User: I want to learn what makes a nanobody better against one target: a DUF2845 domain-containing protein from an unclassified Dyella species. The target sequence, which may be only one domain of the protein, is MRRLVLMSVLALASVAAHAASTLRIGSQVLTVGESASRAIQLLGEPSFKEPIETRHGGYVGQRWQYQRENSQVTTLTVIGGKVTKIEELSN
The 117-residue nanobody that serves as the first parent is QVQLQESGGGLVQPGGSLRLSCAASGSISSNDLMGWYRQAPGKQREPVAISGVLNLAIYAEPVKGRFTISRDNAQNKVYLQMNSLKPEDTAVYYCWLLEDGSTIASWGQGTQVTVSS

Predicted starting complex, target first:
């Protein structure tokens, strides 16, 4: 009740997505503001696409997820045919 | 849920200027996306400007150089300065917000912009 044992606190691995303005892919770079076509050229087709919609079903864009090397996950937010946000998760 | 209210629309002659404002009812994080869409009669909604994270702004090609988006996260507002307006800019302009990590965007009720002589 009163004794806190913190020595073995299994931290939930706080896998925090980190927003970035660029993503390095080998010797090339994807930058926020570039076209979705450029993203496909550099990364290929995403492993998973998820629509972004309004509450009433109106289409806004998509989130594209890529499983990268070394267990990295990259998520792109694609709106209006352009990359608007790059999020990187690495464990 | 966050509510959005647009203002600043109206009737303006070609070549004129308008400044749109969007007020959000809740806190806005620096990781949220905010922006403007527009919809002209008989057309699909199209993006106009996006205020991204890290103060990055993204514009649709037809408005580059004429429109400027800015935002004030402390006041929970986003703005669209529209200069050199053309008749083809006539549309209802909607403010939108996508909270970090969400796939559901908030959308305002819209403000009419009419560019006509």
């Amino acid at each position: 009740m009163r004794r806190l044992v913190l020595m073995s606190v299994l931290a939930l691995a706080s896998v925090a997505a980190h927003a970035a303005s660029t993503l390095r892919i080998g010797s090339q770079v994807l930058t926020v503001g570039e076209s979705a076509s450029r993203a496909i050229q550099l990364l290929g087709e995403p492993s998973f696409k998820e629509p972004i919609e309004t509450r009433h079903g109106g289409y806004v864009g998509q989130r594209w997820q890529y499983q990268r090397e070394n267990s990295q996950v990259t998520t792109l937010t694609v709106i209006g045919g352009k990359v608007t946000k790059i999020e990187e998760l690495s464990n | 849920q966050v509510q959005l209210q647009e203002s600043g629309g109206g009737l303006v002659q070609p070549g004129g200027s308008l400044r749109l404002s969007c007020a959000a009812s809740g806190s806005i994080s620096s990781n949220d996306l905010m922006g403007w869409y527009r919809q002209a009669p008989g057309k699909q909604r199209e993006p106009v400007a996006i205020s991204g994270v890290l103060n990055l702004a993204i514009y649709a090609e037809p408005v580059k150089g004429r429109f400027t988006i800015s935002r004030d996260n402390a006041q929970n507002k986003v703005y669209l300065q529209m200069n050199s307006l053309k008749p083809e800019d006539t549309a209802v302009y909607y403010c939108w917000l996508l909270e970090d990590g969400s796939t559901i965007a908030s959308w305002g009720q819209g403000t009419q912009v009419t560019v006509s002589s």
Where does it sit on the target?

Reply: On a face built mostly from strands: target residues Glu50 to Glu53, Val60, Arg63, and the run from Thr77 to Glu87. Loop residues Ala19 to Ser21, Val32, Gly33, Thr54 and Arg55 border it. The site mixes greasy patches, such as Ile52, Val60 and Ile79, with charged side chains, such as Lys82, Lys85 and Glu87. All three binder loops take part. In CDR2, Leu56 packs on target Ser21 and Val32; in CDR3, Asp100 forms a salt bridge with target Lys85, and Leu98 packs on target Ile52. Numbering runs sequentially along each chain, not by an antibody scheme. Every effect we discuss is read from a structure prediction model's interface score, so structures and outcomes alike are computed, not measured.

User: I'm planning to introduce alanine 105 to methionine, near the end of CDR3. What happens to binding?

Reply: Binding is predicted to increase, so methionine 105 is carried into the new parent. Alanine 105 has a backbone-to-backbone hydrogen bond with target Glu53, and methionine keeps it. The longer side chain also packs on target Val60 and Ile79, where alanine doesn't reach. Two contacts elsewhere disappear: the Tyr37 hydrogen bond to the backbone of Val60, and the Glu61 salt bridge with Lys82. The likely reason for the net gain is that a larger hydrophobic side chain suits this greasy patch.

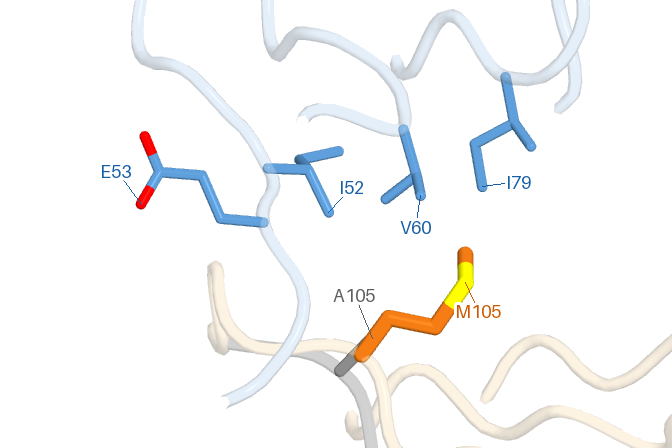
Alanine 105 (gray) to methionine (orange), with target residues Ile52, Glu53, Val60 and Ile79 in blue. Here and below, any dashes link polar atoms that lie close in one sampled model; the text follows the consensus of the predictions, so the two can differ.

User: If threonine 103 to leucine were made, also in CDR3, would you call the result a stronger or weaker binder?

Reply: Neither; the prediction is comparable to the parent, which stays as it is. Threonine 103 packs on target Glu50 and pairs backbone to backbone with Glu53. Leucine keeps both contacts and adds packing on target Arg63, while binder Gly101 gains a backbone hydrogen bond to Arg63. On paper that is a richer interface, and the contacts don't explain why the prediction fails to move.

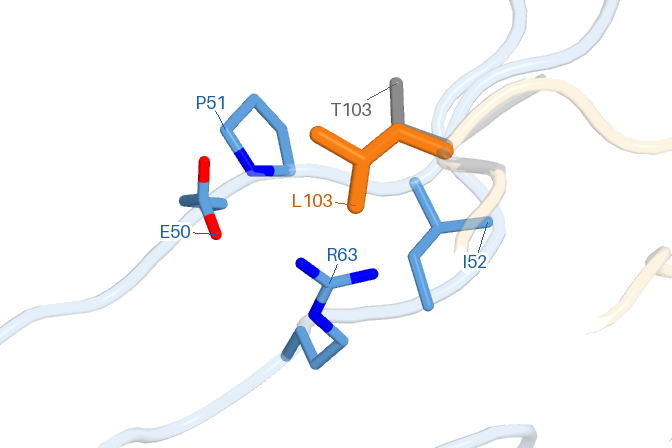
Threonine 103 to leucine, with target residues Glu50, Pro51, Ile52 and Arg63.

User: Does a double swap in CDR2, leucine 56 to tyrosine with tyrosine 59 to lysine, reduce the binder's affinity for the target?

Reply: Yes, it is predicted to reduce it, and the parent is unchanged. Tyrosine 56 packs on the same two target residues as leucine did, Ser21 and Val32. At position 59, tyrosine only grazes target Lys82, and lysine has no steady contact at all. One possible reason is that a positive lysine is poorly placed near the positive Lys82. Because the swaps come together, though, the loss can't be pinned on either one.

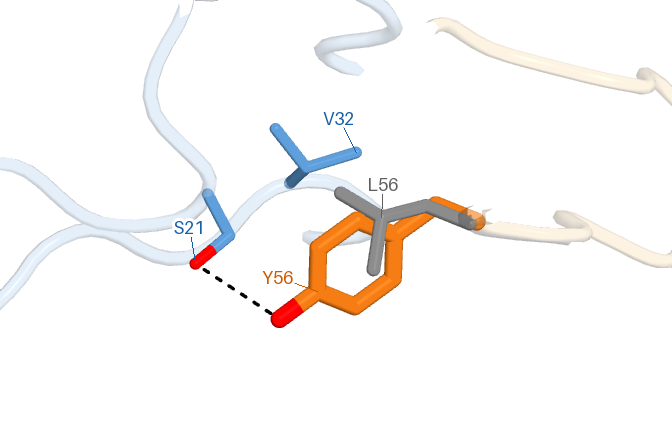
Leucine 56 to tyrosine, with target residues Ser21 and Val32.

User: I'm planning to introduce serine 102 to aspartate, in CDR3. What happens to binding?

Reply: Binding is predicted to stay about where it is, so the parent keeps serine. Serine 102 makes only slight contact with target Arg63. Aspartate 102 forms a hydrogen bond to Arg63 through its backbone, but its negative side chain has no recorded salt bridge with that arginine. That may be why the added charge brings no clear benefit.

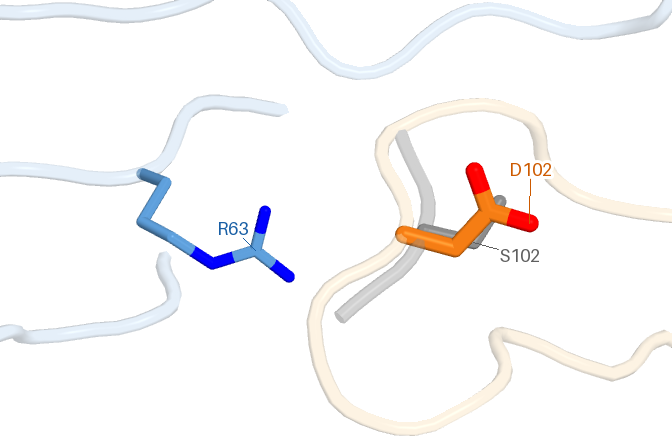
Serine 102 to aspartate, with target residue Arg63.

User: If tyrosine 59 to glutamate and leucine 98 to isoleucine were made together, one in CDR2 and one in CDR3, would you call the result a stronger or weaker binder?

Reply: Much weaker, by prediction, and the parent stands. In the parent, tyrosine 59 brushes target Lys82 and leucine 98 packs on target Ile52. For the double swap, the model doesn't settle on a reliable placement, so there are no new contacts to interpret. Isoleucine is as hydrophobic as leucine, so lost greasiness isn't an obvious cause, and the pair can't be separated here.

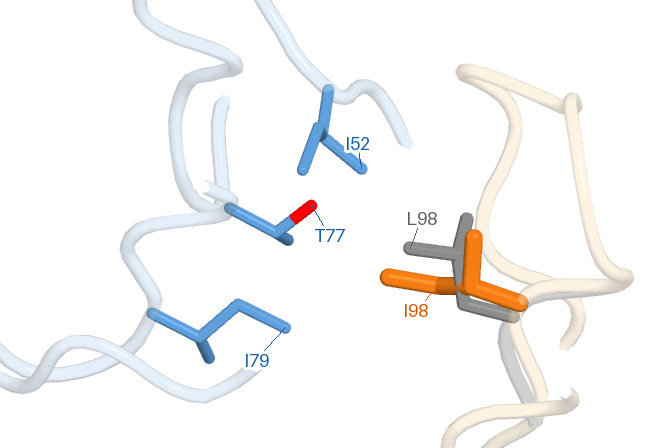
Leucine 98 to isoleucine, with target residues Ile52, Thr77 and Ile79.

User: Does isoleucine 58 to phenylalanine, together with tyrosine 59 to serine in the same CDR2 stretch, reduce the binder's affinity for the target?

Reply: Yes, the predicted reduction is large, and neither swap is kept. Isoleucine 58 is well buried in contacts, packing on target Val32, Gly33, Lys82 and Thr84, while tyrosine 59 has only its light touch on Lys82. With both changed, the predicted pose is no longer trustworthy. Phenylalanine may be too bulky for the space isoleucine fills, but serine 59 could share the blame.

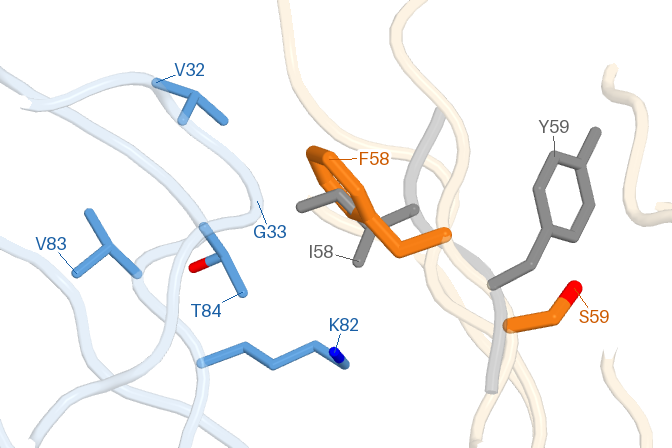
Isoleucine 58 to phenylalanine and tyrosine 59 to serine, with target residues Val32, Gly33, Lys82, Val83 and Thr84.

User: I'm planning to introduce serine 102 to tyrosine. What happens to binding?

Reply: Binding is predicted to decrease, and serine 102 stays in the parent. Tyrosine is far larger than serine, yet it still makes only marginal contact with target Arg63. The contacts don't show what is lost; they show only that the extra bulk and aromatic ring earn nothing steady in return.

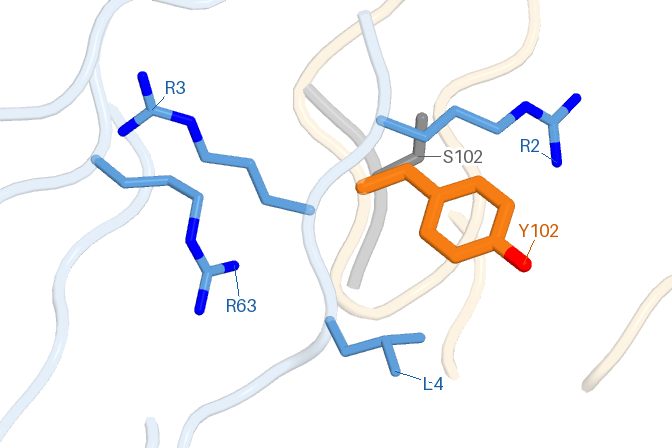
Serine 102 to tyrosine, with target residues Arg2, Arg3, Leu4 and Arg63.

User: If leucine 56 to aspartate were made, in CDR2, would you call the result a stronger or weaker binder?

Reply: Stronger, according to the prediction, so the parent now carries aspartate 56 alongside methionine 105. Leucine 56 packs on target Ser21 and Val32. Aspartate still packs on Val32, but meets Ser21 with a hydrogen bond. Nearby, binder Leu33 gains packing on target Thr84, and Leu54 gains packing on Ala19. A plausible reason is that a polar side chain can satisfy the polar serine in a way leucine cannot.

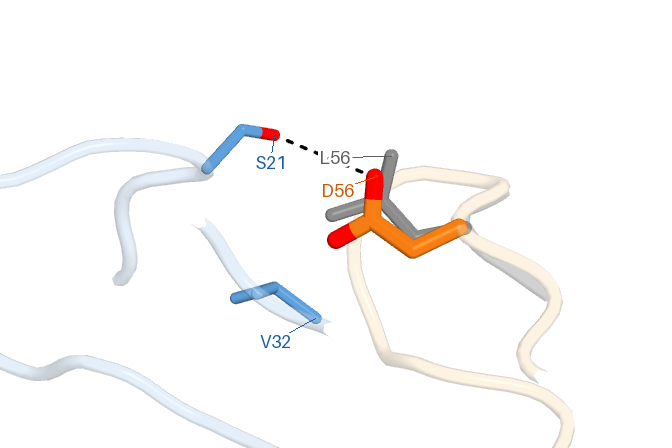
Leucine 56 to aspartate, with target residues Ser21 and Val32.

User: Does isoleucine 50 to leucine, at the start of CDR2, reduce the binder's affinity for the target?

Reply: Yes, the prediction is a reduction, and isoleucine 50 is retained. Both side chains pack on target Thr84, so the direct contact looks unchanged. What goes missing is elsewhere: Leu33 no longer packs on Thr84, and Ser102 loses a backbone hydrogen bond to Arg63. Leucine and isoleucine match in size and greasiness, so the difference may lie in their shape.

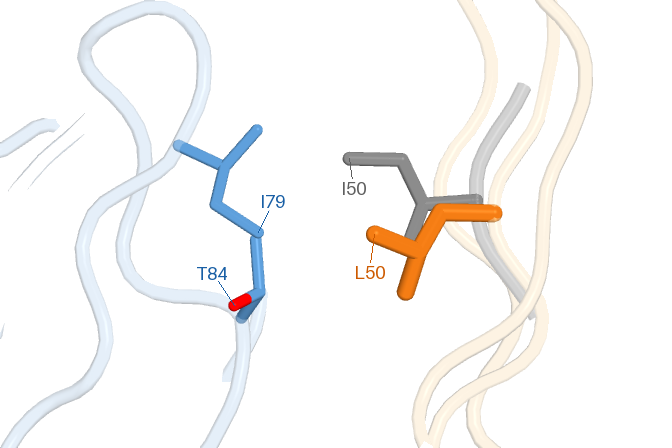
Isoleucine 50 to leucine, with target residues Ile79 and Thr84.

User: I'm planning to introduce asparagine 31 to tyrosine, in CDR1, along with isoleucine 50 to methionine. What happens to binding?

Reply: Binding is predicted to decrease sharply, so the parent keeps both original residues. Asparagine 31 holds target Lys85 with a backbone hydrogen bond, and isoleucine 50 packs on Thr84. The double swap yields no placement reliable enough to read contacts from. Both new side chains are larger or longer than the old ones, which may disturb the fit, but the result doesn't say which matters more.

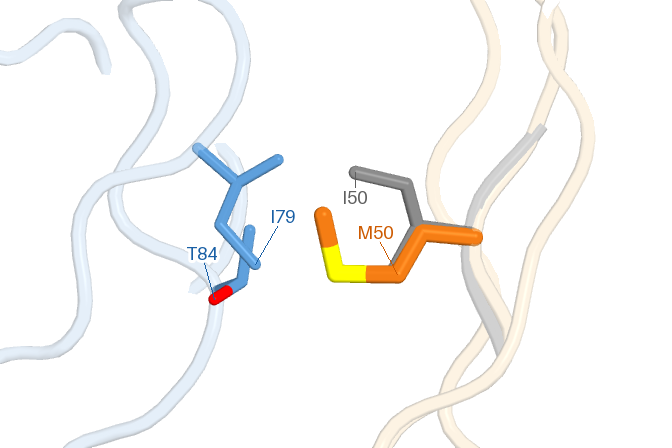
Isoleucine 50 to methionine, laid onto the earlier design's pose, with target residues Ile79 and Thr84.

User: If aspartate 100 to asparagine were made, in CDR3, would you call the result a stronger or weaker binder?

Reply: Neither; it is predicted to be comparable to the parent, which keeps aspartate. Aspartate 100 forms a salt bridge with target Lys85 but also sits near the negative Glu87. Asparagine replaces the salt bridge with a hydrogen bond to Lys85, and Ser102 loses its backbone hydrogen bond to Arg63. Removing the charge gives up an attraction but also eases a repulsion, which may be why the two roughly cancel.

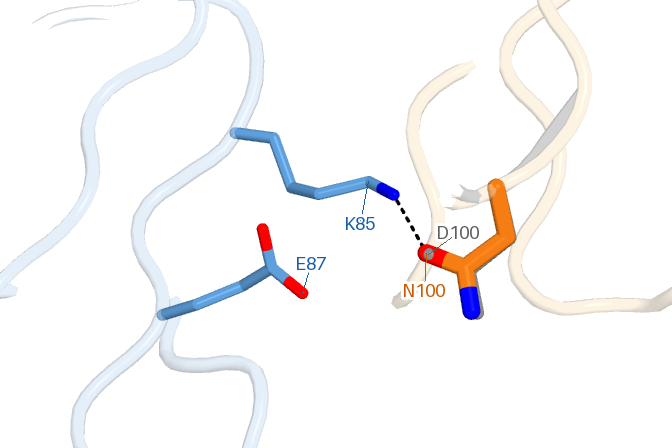
Aspartate 100 to asparagine, with target residues Lys85 and Glu87.

User: Does isoleucine 50 to arginine reduce the binder's affinity for the target?

Reply: Yes, by a large margin in the prediction, and the parent is unchanged. Isoleucine 50 packs on target Thr84, while the arginine design has no dependable pose. The likely problem is a long, positively charged side chain replacing a compact greasy one, in a region where the target already has a positive Lys82.

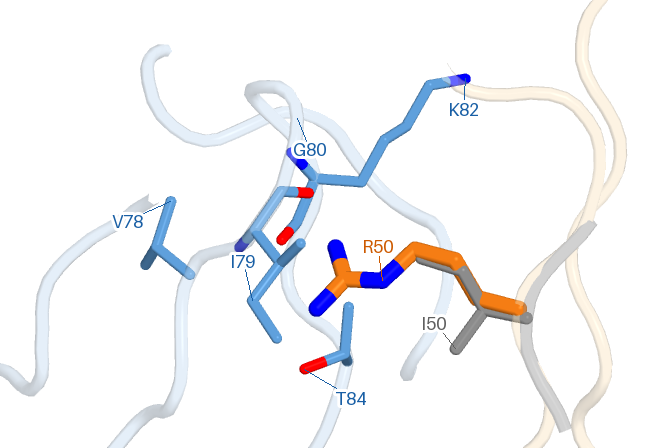
Isoleucine 50 to arginine, laid onto the earlier design's pose, with target residues Val78, Ile79, Gly80, Lys82 and Thr84.

User: I'm planning to introduce isoleucine 104 to proline, in CDR3. What happens to binding?

Reply: Binding is predicted to decrease severely, so isoleucine 104 remains. Locally, proline looks no worse: isoleucine only skims target Glu53, Thr54 and Arg55, while proline packs on Arg55. The losses are elsewhere. Leu54 leaves Ala19, Thr103 leaves Glu50, and Met105 leaves Ile79. Proline is rigid, so it may force the loop out of the shape its neighbors need.

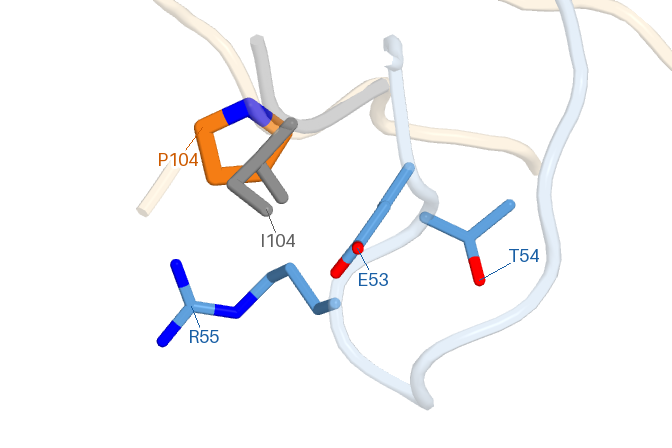
Isoleucine 104 to proline, with target residues Glu53, Thr54 and Arg55.

User: If leucine 54 to histidine, in CDR2, and methionine 105 to valine, in CDR3, were made together, would you call the result a stronger or weaker binder?

Reply: Weaker, by prediction, and the parent keeps leucine 54 and methionine 105. Leucine 54 packs on target Ala19 and Ala20; histidine packs on Ala20 and hydrogen-bonds to the backbone of Ala19. Valine 105 keeps the backbone pairing with Glu53 and the packing on Val60, but loses Ile79, probably because it is shorter than methionine. Val53 gains packing on Ala19, while Leu33 loses Thr84 and Ser102 loses its bond to Arg63. The two swaps' shares of the loss can't be told apart.

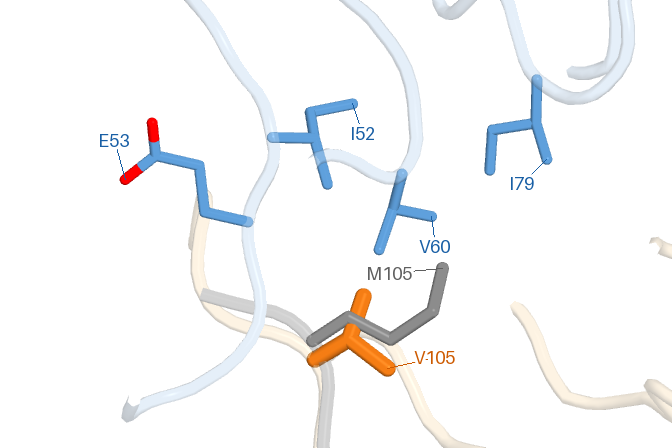
Methionine 105 to valine, with target residues Ile52, Glu53, Val60 and Ile79.

User: Does glutamate 99 to proline, combined with threonine 103 to leucine, both in CDR3, reduce the binder's affinity for the target?

Reply: No, it is predicted to raise it, and both swaps enter the parent. Position 99 has no steady target contact before or after. Leucine 103 keeps threonine's packing on Glu50 and its backbone pairing with Glu53, and adds packing on Arg63. Leucine 103 alone made no clear difference in an earlier parent that still had leucine 56. The gain may therefore need proline 99, or the newer background; the contacts don't decide.

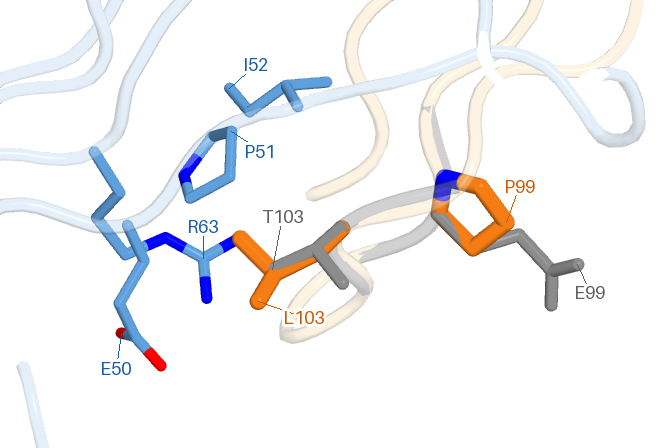
Threonine 103 to leucine and glutamate 99 to proline, with target residues Glu50, Pro51, Ile52 and Arg63.

User: I'm planning to introduce isoleucine 50 to tyrosine. What happens to binding?

Reply: Binding is predicted to decrease, and isoleucine 50 stays. Tyrosine packs on target Ile79 and Thr84, just as isoleucine does, and even adds a hydrogen bond to the backbone of Ile79. That extra bond doesn't rescue the design, perhaps because the bulky ring fits less comfortably than isoleucine.

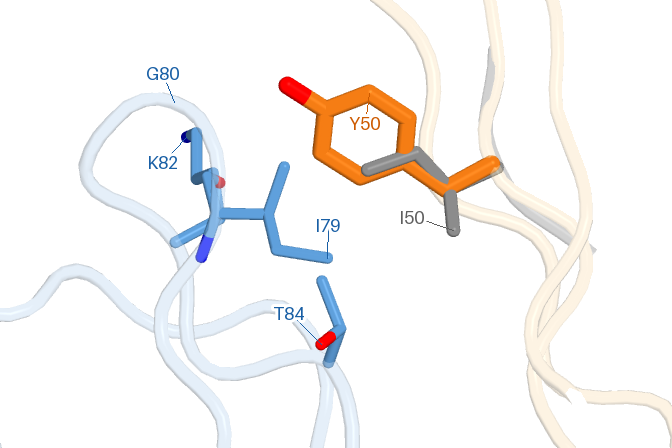
Isoleucine 50 to tyrosine, with target residues Ile79, Gly80, Lys82 and Thr84.

User: If aspartate 100 to tryptophan were made, would you call the result a stronger or weaker binder?

Reply: Far weaker, by prediction, so the parent keeps aspartate. Tryptophan gives up the salt bridge with target Lys85 and hydrogen-bonds to Glu87 instead. Asparagine 100 also lacked the charge, but it still held Lys85 and kept pace with its parent. The likely trouble is that a large aromatic side chain loses that polar link to the lysine.

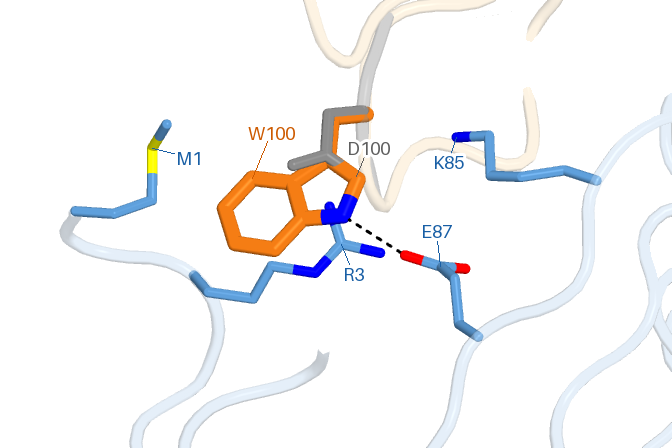
Aspartate 100 to tryptophan, with target residues Met1, Arg3, Lys85 and Glu87.

User: Does leucine 98 to asparagine, in CDR3, reduce the binder's affinity for the target?

Reply: Yes, the prediction drops steeply, and leucine 98 is kept. Leucine packs on target Ile52; with asparagine, the model finds no pose it can stand behind. A polar side chain is a poor match for greasy isoleucine, which is the probable reason.

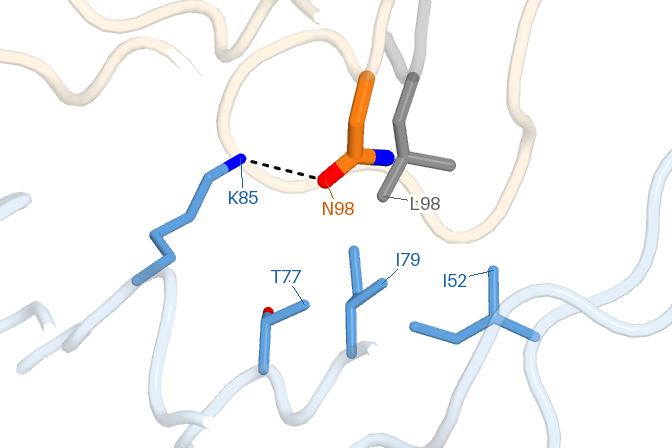
Leucine 98 to asparagine, with target residues Ile52, Thr77, Ile79 and Lys85.

User: Which design is the best overall, then?

Reply: The parent as it now stands, with four changes from the start: aspartate 56, proline 99, leucine 103 and methionine 105. It is predicted to bind far better than the starting design, with a confident modelled interface, though whether it really binds is unknown. Its sequence is QVQLQESGGGLVQPGGSLRLSCAASGSISSNDLMGWYRQAPGKQREPVAISGVLNDAIYAEPVKGRFTISRDNAQNKVYLQMNSLKPEDTAVYYCWLLPDGSLIMSWGQGTQVTVSS

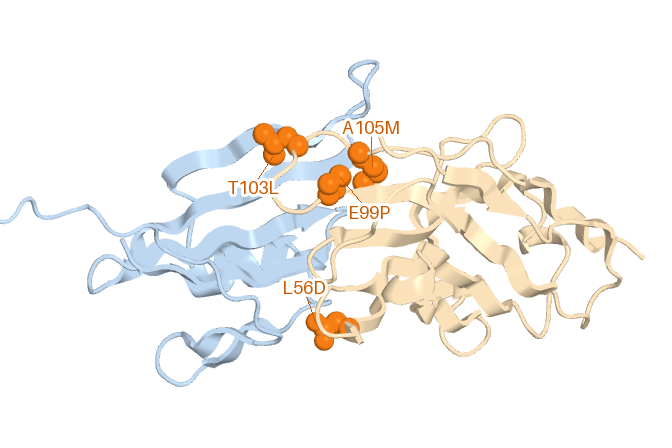
The whole final complex, target in pale blue and binder in pale orange, with the side chains that differ from the start as orange spheres.

User: So what does this target want from a binder?

Reply: The predictions favor a greasy core with polar contacts placed around it. At position 50, keep isoleucine: leucine, tyrosine and arginine each do worse alone, and methionine does worse alongside a second swap. At 98, keep leucine facing target Ile52; asparagine fails alone, and isoleucine fails in a pair. At 105, favor a long hydrophobic side chain such as methionine, which reaches Val60 and Ile79. Isoleucine 58 also looks worth keeping, though its only test was paired.

Polar chemistry pays where the target offers a partner. Aspartate suits 56, beside Ser21. Position 100 wants a side chain that can hold Lys85, so aspartate or asparagine, not tryptophan. At 103, leucine is favored together with proline 99, but is neutral by itself in an earlier parent.

Avoid proline at 104, even though it is tolerated at 99, and avoid tyrosine at 102, where small serine does the job and aspartate adds nothing clear. Leave positions 31, 54 and 59 alone for now: their swaps appeared only in losing pairs, so the evidence against each is suggestive, not settled.